Interviewer: We start with a 72-residue minibinder against citrate/2-methylcitrate synthase.

The target sequence: MEEKQHYSPGLDGVIAAETHISYLDTQSSQILIRGYDLIELSETKSYLELVHLLLEGRLPEESEMETLERKINSASSLPADHLRLLELLPEDTHPMDGLRTGLSALAGYDRQIDDRSPSANKERAYQLLGKMPALTAASYRIINKKEPILPLQTLSYSANFLYMMTGKLPSSLEEQIFDRSLVLYSEHEMPNSTFAARVIASTHSDLYGALTGAVASLKGNLHGGANEAVMYLLLEAKTTSDFEQLLQTKLKRKEKIMGFGHRVYMKKMDPRALMMKEALQQLCDKAGDHRLYEMCEAGERLMEKEKGLYPNLDYYAAPVYWMLGIPIPLYTPIFFSARTSGLCAHVIEQHANNRLFRPRVSYMGPRYQTKS

The starting design: MLTEEEKEELRKNGATPEQIEDIDEYVKERYPDSKDPEDRKATEKFVRGPVKNQREFQEYRRRRRGRGGGRR

Predicted complex (target, then binder):
Amino acid sequence: MEEKQHYSPGLDGVIAAETHISYLDTQSSQILIRGYDLIELSETKSYLELVHLLLEGRLPEESEMETLERKINSASSLPADHLRLLELLPEDTHPMDGLRTGLSALAGYDRQIDDRSPSANKERAYQLLGKMPALTAASYRIINKKEPILPLQTLSYSANFLYMMTGKLPSSLEEQIFDRSLVLYSEHEMPNSTFAARVIASTHSDLYGALTGAVASLKGNLHGGANEAVMYLLLEAKTTSDFEQLLQTKLKRKEKIMGFGHRVYMKKMDPRALMMKEALQQLCDKAGDHRLYEMCEAGERLMEKEKGLYPNLDYYAAPVYWMLGIPIPLYTPIFFSARTSGLCAHVIEQHANNRLFRPRVSYMGPRYQTKS
Amino acid sequence: MLTEEEKEELRKNGATPEQIEDIDEYVKERYPDSKDPEDRKATEKFVRGPVKNQREFQEYRRRRRGRGGGRR
Repeated sequence: MEEKQHYSPGLDGVIAAETHISYLDTQSSQILIRGYDLIELSETKSYLELVHLLLEGRLPEESEMETLERKINSASSLPADHLRLLELLPEDTHPMDGLRTGLSALAGYDRQIDDRSPSANKERAYQLLGKMPALTAASYRIINKKEPILPLQTLSYSANFLYMMTGKLPSSLEEQIFDRSLVLYSEHEMPNSTFAARVIASTHSDLYGALTGAVASLKGNLHGGANEAVMYLLLEAKTTSDFEQLLQTKLKRKEKIMGFGHRVYMKKMDPRALMMKEALQQLCDKAGDHRLYEMCEAGERLMEKEKGLYPNLDYYAAPVYWMLGIPIPLYTPIFFSARTSGLCAHVIEQHANNRLFRPRVSYMGPRYQTKS
Repeated sequence: MLTEEEKEELRKNGATPEQIEDIDEYVKERYPDSKDPEDRKATEKFVRGPVKNQREFQEYRRRRRGRGGGRR
């Protein structure tokens, strides 16, 4: 019996689940979402169309989109008592901690929480996705002593999301770019947070519990927060020359530079990053100020030259969010909010054909000790 | 574009000059033909949202302060 098991630290190389949701093609450096290329989806589909694809299994017809939009809009507000819960958090609570707390508390408002059937879970997912923009914005605004911004029924999902975070109504370009960023973050096979959600779901815990664990996972420094870190790095420099010198200094000190490298896209730029680089250029063109774009492009060239490293999605998403007026502490919460669509799909899939995750360990401690 | 009556209604419900300009810029981009009845109707519908939200927010603020004292 000892011969059939091998120790795989970190589960490296272990295929832990079967899925119909997404396929990471490492040879072509593509990710397919239910068979569709994510980059093509980001160019041609809205985030809510992607939500429909993930939860219903196919792209929506026009009438299905109208139904989905109404359902999402009807779910967009948080209960008043739920908002008061966030008000009790200490002033310096990070928005990821506020998001985790608020998400967990939503379970108490779900009268059908014990129903894990596919149809009930799908309805729960739509209700949650409807609330995620308000919850994300509130996790920053309320904790920072800012008045919450209520959704407007005449705004699209992504326009409302941006509006509730910033207090400013977006232009068509800003809305389109933000929506695209949500598509690009929406699903990426099985990172640690998705695995955490499936592990929790495998116990027959509820969707809120599974996603609470996913938030906790994404807050971990080895998983999330790179987009925030990129923007803080950019803010340390005032010119392209300053940024180049800053990066050279960090390279000489062998410090990790966030925003570069990816386990899948090791030999070229993450194609999601390219989409956000193009978006950054458009925003800078509209603003008539190209300094941030020039800084980011110089950093890209320098890191390729010095280390053979390429931008990941976070490197270009961060300055895009900066140009959209989004507070830096919300960058990781936006990542989680966008990923909620994929996380919901994974939890639904796990519940529908479940097997409990119960791994073994290699015991390295004392055996059969006697009392002293 | 916003009419003077719409701007005045927004002011009465607590919108700042900056907020009114923001709303005006939004509707100008999305509903640009002030002579098109559909664009005019869409602008009127849109303006109801900020007015309603300002009233609801005042009510939220009162409940938060009413008896237990909340944060501001």

How does the binder sit?

Designer: Everything said here about structure and binding comes from computational prediction, not measurement. Two binder helices lie against a site made mostly of target loops. On helix 2, D22, I23 and Y26 gather around target L169, while E29 and R30 reach target S171 and S172. On helix 3, F46 and P50 meet target L152, N53 hydrogen-bonds to the loop backbone, F57 and R61 engage target E147, and Y60 reaches target E87.

Interviewer: What does R64→H, in helix 3, do?

Designer: Predicted affinity rises. The arginine only grazes target E87, whereas the histidine rests against R84 on the same target helix. A compact, mostly neutral ring may be a better neighbour for that arginine than another positive charge. This candidate becomes the baseline, the design on which further mutations are made.

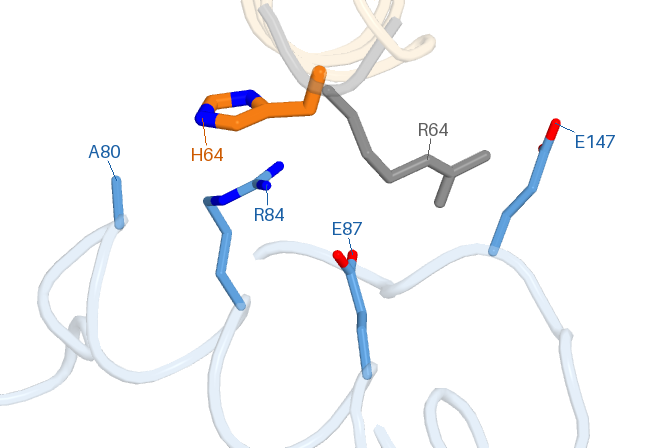
R64→H near target A80, R84, E87 and E147, with the old side chain gray, the new one orange and target residues blue. Each close-up shows one of several predicted models, with close polar atoms joined by dashes; the text counts only contacts that most of the models share.

Interviewer: And E56→G, in the same helix?

Designer: It scores far below the baseline and is dropped. The glutamate merely brushes target L150, and glycine has no lasting contact. The binder shifts, bringing its Y60 against target P148 and its R61 against target E147. So faint a lost contact hardly explains the result. Glycine favors helices poorly, so it may loosen this one.

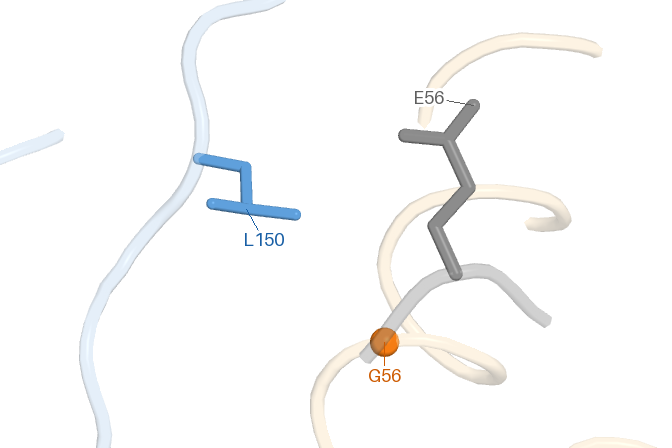
E56→G beside target L150.

Interviewer: What about F57→Q in helix 3, together with G68→W in the loop after it?

Designer: The pair is predicted to boost binding. F57 lies against target E147 and P148. Glutamine lies against target E147 and L150 and hydrogen-bonds to the backbone of P148 and L150, which a phenyl ring cannot do. Loops often leave backbone groups free for such an amide. Meanwhile, tryptophan covers target K145 through P148, where glycine makes no stable contact.

The binder also repositions: its N53 gains a hydrogen bond to target Y163, while its K45 leaves target T154 and its F46 leaves target L169. The mutations arrive together, so neither can take the credit alone. Both join the baseline.

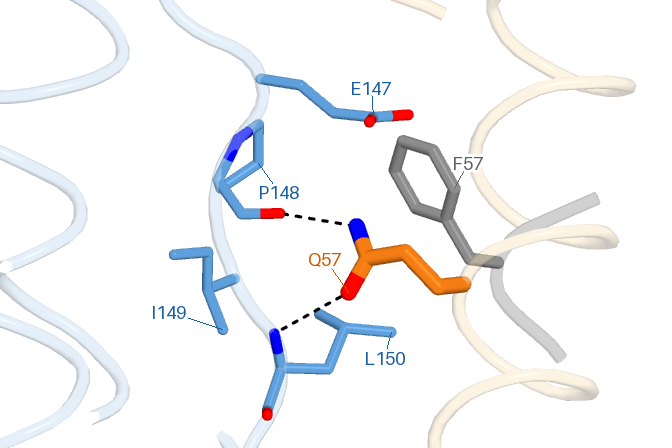
F57→Q with target E147, P148, I149 and L150.

Interviewer: How does E56→R fare?

Designer: Predicted affinity falls, so E56 stays. The glutamate skims target L150 and P151, while arginine settles against Q153. Some contacts form elsewhere, but binder N53 loses its hydrogen bonds to target Y163 and the P151 backbone. Since glycine also does worse, the glutamate may help indirectly, by keeping helix 3 and its contacting side chains in position.

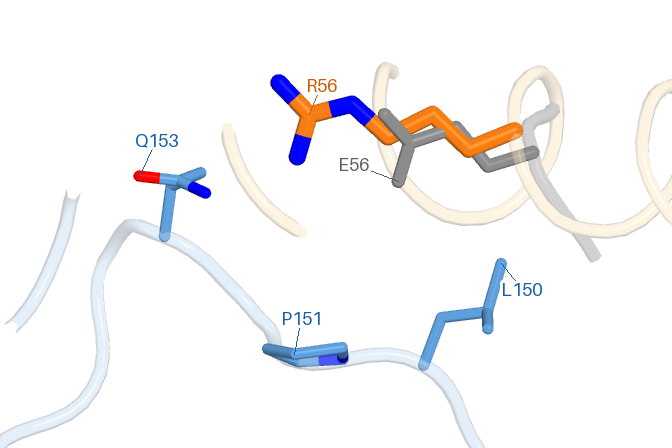
E56→R with target L150, P151 and Q153.

Interviewer: Over on helix 2, what happens with R30→K?

Designer: That is a predicted loss, and the baseline stands. Arginine hydrogen-bonds to the backbone of target P170 and S171, both touches and hydrogen-bonds to S172, and forms a salt bridge with E175. Lysine keeps only the salt bridge. Charge alone seems insufficient, probably because lysine's amine cannot span the partners that arginine's broad guanidinium group reaches. Binder N53 also loses its bond to target Y163.

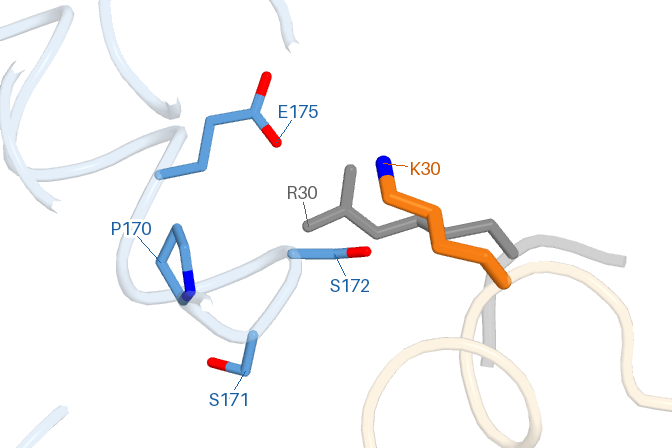
R30→K facing target P170, S171, S172 and E175.

Interviewer: And P50→A, within helix 3?

Designer: This candidate scores above the baseline and replaces it. Proline sits against target L152, which alanine scarcely reaches. However, binder F46 now nestles against target L152 and L169, while giving up a backbone hydrogen bond to T154. Proline strains a helix and alanine suits one, so a more regular helix may seat F46 better among the leucines.

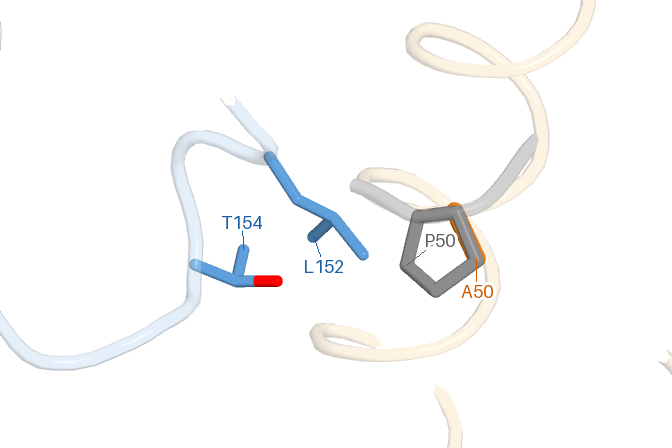
P50→A near target L152 and T154.

Interviewer: What comes of Y26→E, in helix 2?

Designer: Predicted affinity falls sharply, and the tyrosine is kept. Its ring lies across target L155 and L169, whereas glutamate reaches only L169. Binder R30 also loses its hold on target S172, and binder F46 parts from target T154. The likely cost is replacing a broad aromatic surface with a charge beside a hydrophobic patch.

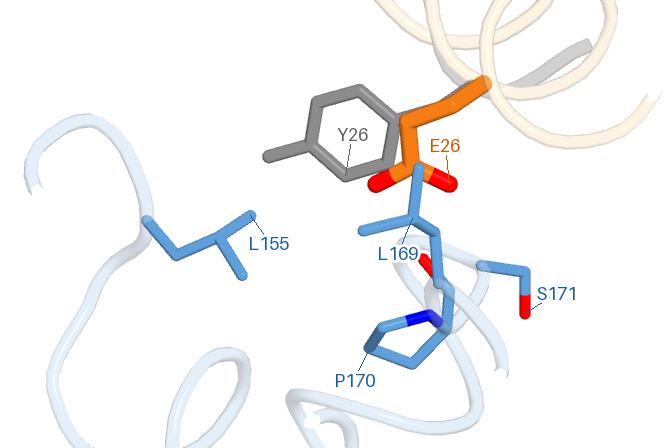
Y26→E with target L155, L169, P170 and S171.

Interviewer: What about R65→G, late in helix 3?

Designer: The prediction is essentially unchanged, so the baseline keeps R65. Neither residue makes a persistent contact with the target. Glycine may be easier to accommodate here, near the helix's end, than at position 56 in the midst of its binding stretch.

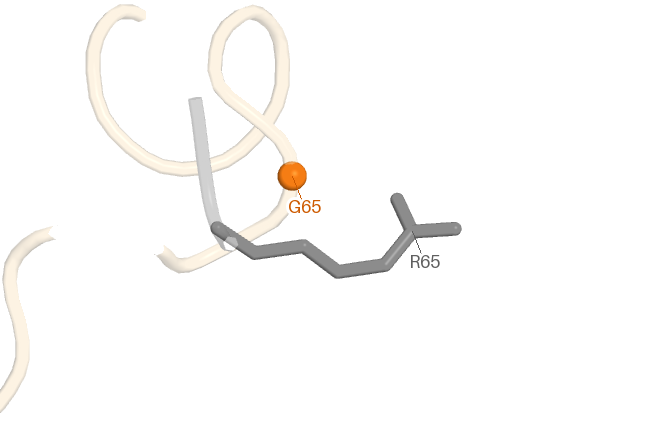
R65→G, with no target residue close enough to be drawn.

Interviewer: And R67→H, at the end of that helix?

Designer: It scores about level with the baseline and is not adopted. Both side chains lean on target E87. Binder R63 picks up a backbone hydrogen bond with target R84, but that brings no evident advantage.

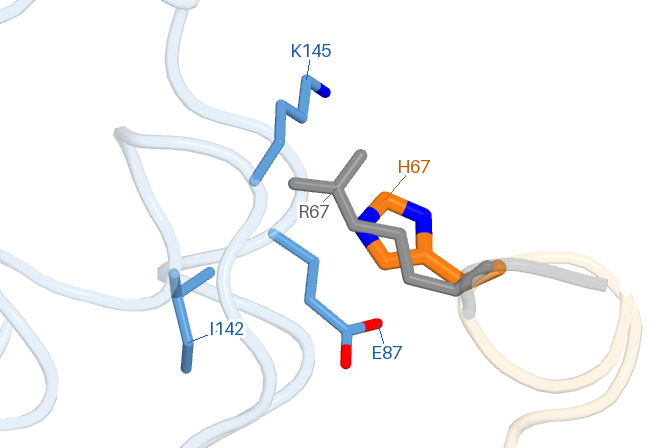
R67→H near target E87, I142 and K145.

Interviewer: How does R30→F compare?

Designer: It is predicted to diminish binding, so R30 remains. Phenylalanine lies against target S171 and S172 but supplies neither arginine's hydrogen bonds nor its salt bridge to target E175. Lysine offers charge and phenylalanine a flat surface, yet both fall short. That suggests this site rewards arginine's combination of charge, shape and hydrogen-bond donors.

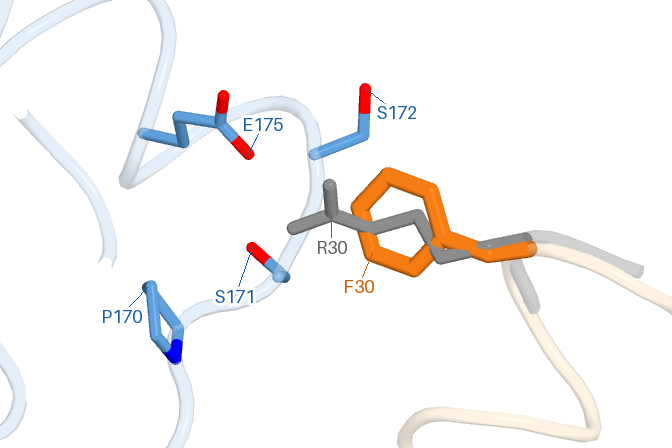
R30→F facing target P170, S171, S172 and E175.

Interviewer: What does R67→N do?

Designer: Predicted affinity holds steady, and the baseline is unchanged. The shorter asparagine gives up arginine's contact with target E87. Taken with the histidine result, this suggests that the contact contributes little.

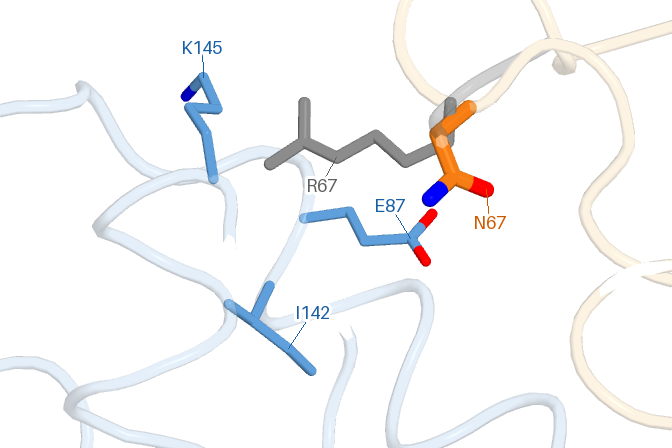
R67→N near target E87, I142 and K145.

Interviewer: What about W68→F with R71→D, both in the binder's tail?

Designer: Together they give neither a predicted gain nor a loss, and are not carried forward. Phenylalanine covers target K145 through P148 as tryptophan does, and also touches E87 and I142. Aspartate loses R71's glancing contact with target E147. A smaller aromatic ring appears adequate, though this pair alone cannot exclude effects that cancel.

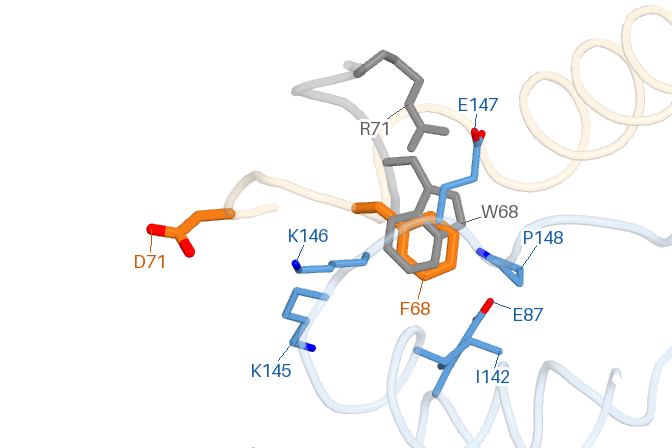
W68→F and R71→D with target E87, I142, K145, K146, E147 and P148.

Interviewer: And K52→R, in helix 3?

Designer: The candidate scores much like the baseline, which keeps its lysine. K52 just reaches target Q153, while arginine finds no steady partner. The position seems peripheral to the interface.

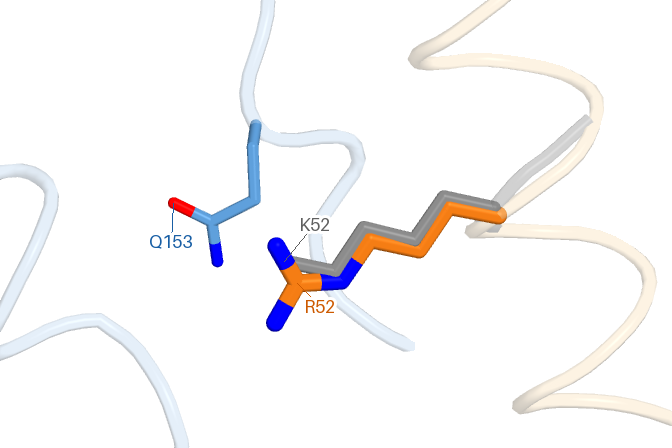
K52→R beside target Q153.

Interviewer: What happens with R71→D on its own?

Designer: There is no appreciable change in predicted binding, and R71 stays. The faint contact with target E147 disappears without apparent cost, despite the reversed charge. This also suggests that W68→F is roughly neutral in the paired candidate.

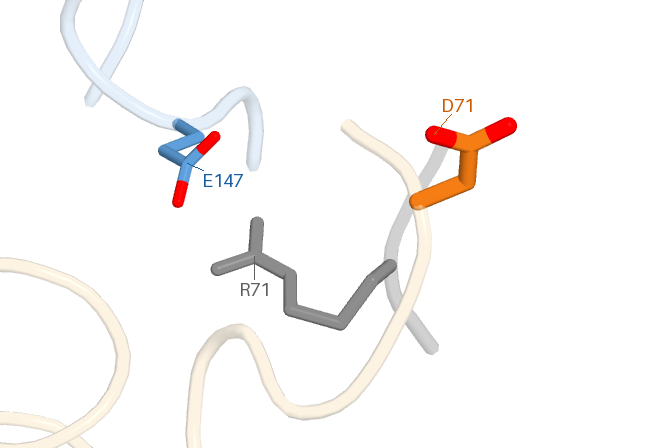
R71→D beside target E147.

Interviewer: Which design comes out best overall?

Designer: The one carrying R64→H, F57→Q, G68→W and P50→A. It scores far above the start, and its interface is predicted with confidence.

Its sequence: MLTEEEKEELRKNGATPEQIEDIDEYVKERYPDSKDPEDRKATEKFVRGAVKNQREQQEYRRRHRGRWGGRR

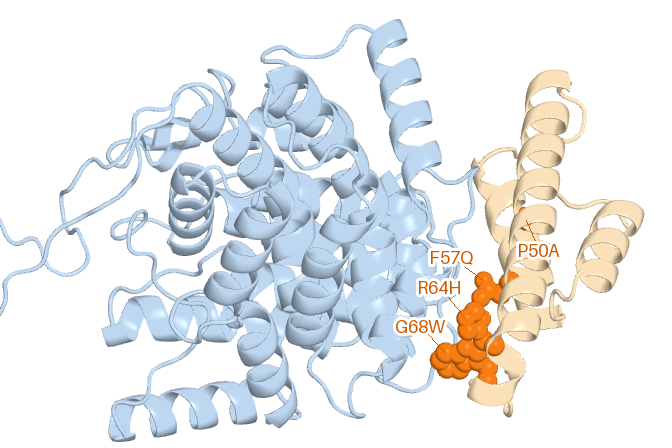
The whole final complex, with the target pale blue, the binder pale orange and side chains that differ from the start as orange spheres.

Interviewer: So what does this target want from a binder?

Designer: The predictions favor hydrophobic cover for target L152, L155 and L169, supplied by binder I23, Y26 and F46, with alanine rather than proline nearby at 50. Around that patch, they favor side chains that hydrogen-bond to the target's loop backbone. Binder R30 is the clearest case, and it also pairs with target E175. Binder D22, E29 and N53 make backbone bonds too, though no mutation tests them.

Farther along the binder, they favor histidine at 64 against target R84, and glutamine at 57 combined with an aromatic ring at 68 over target K145 through P148. Binder positions 52, 65, 67 and 71 tolerate the substitutions tried. The changes to avoid, by these predictions, are glutamate at 26, lysine or phenylalanine at 30, and glycine or arginine at 56, where glutamate is preferred even though it hardly meets the target.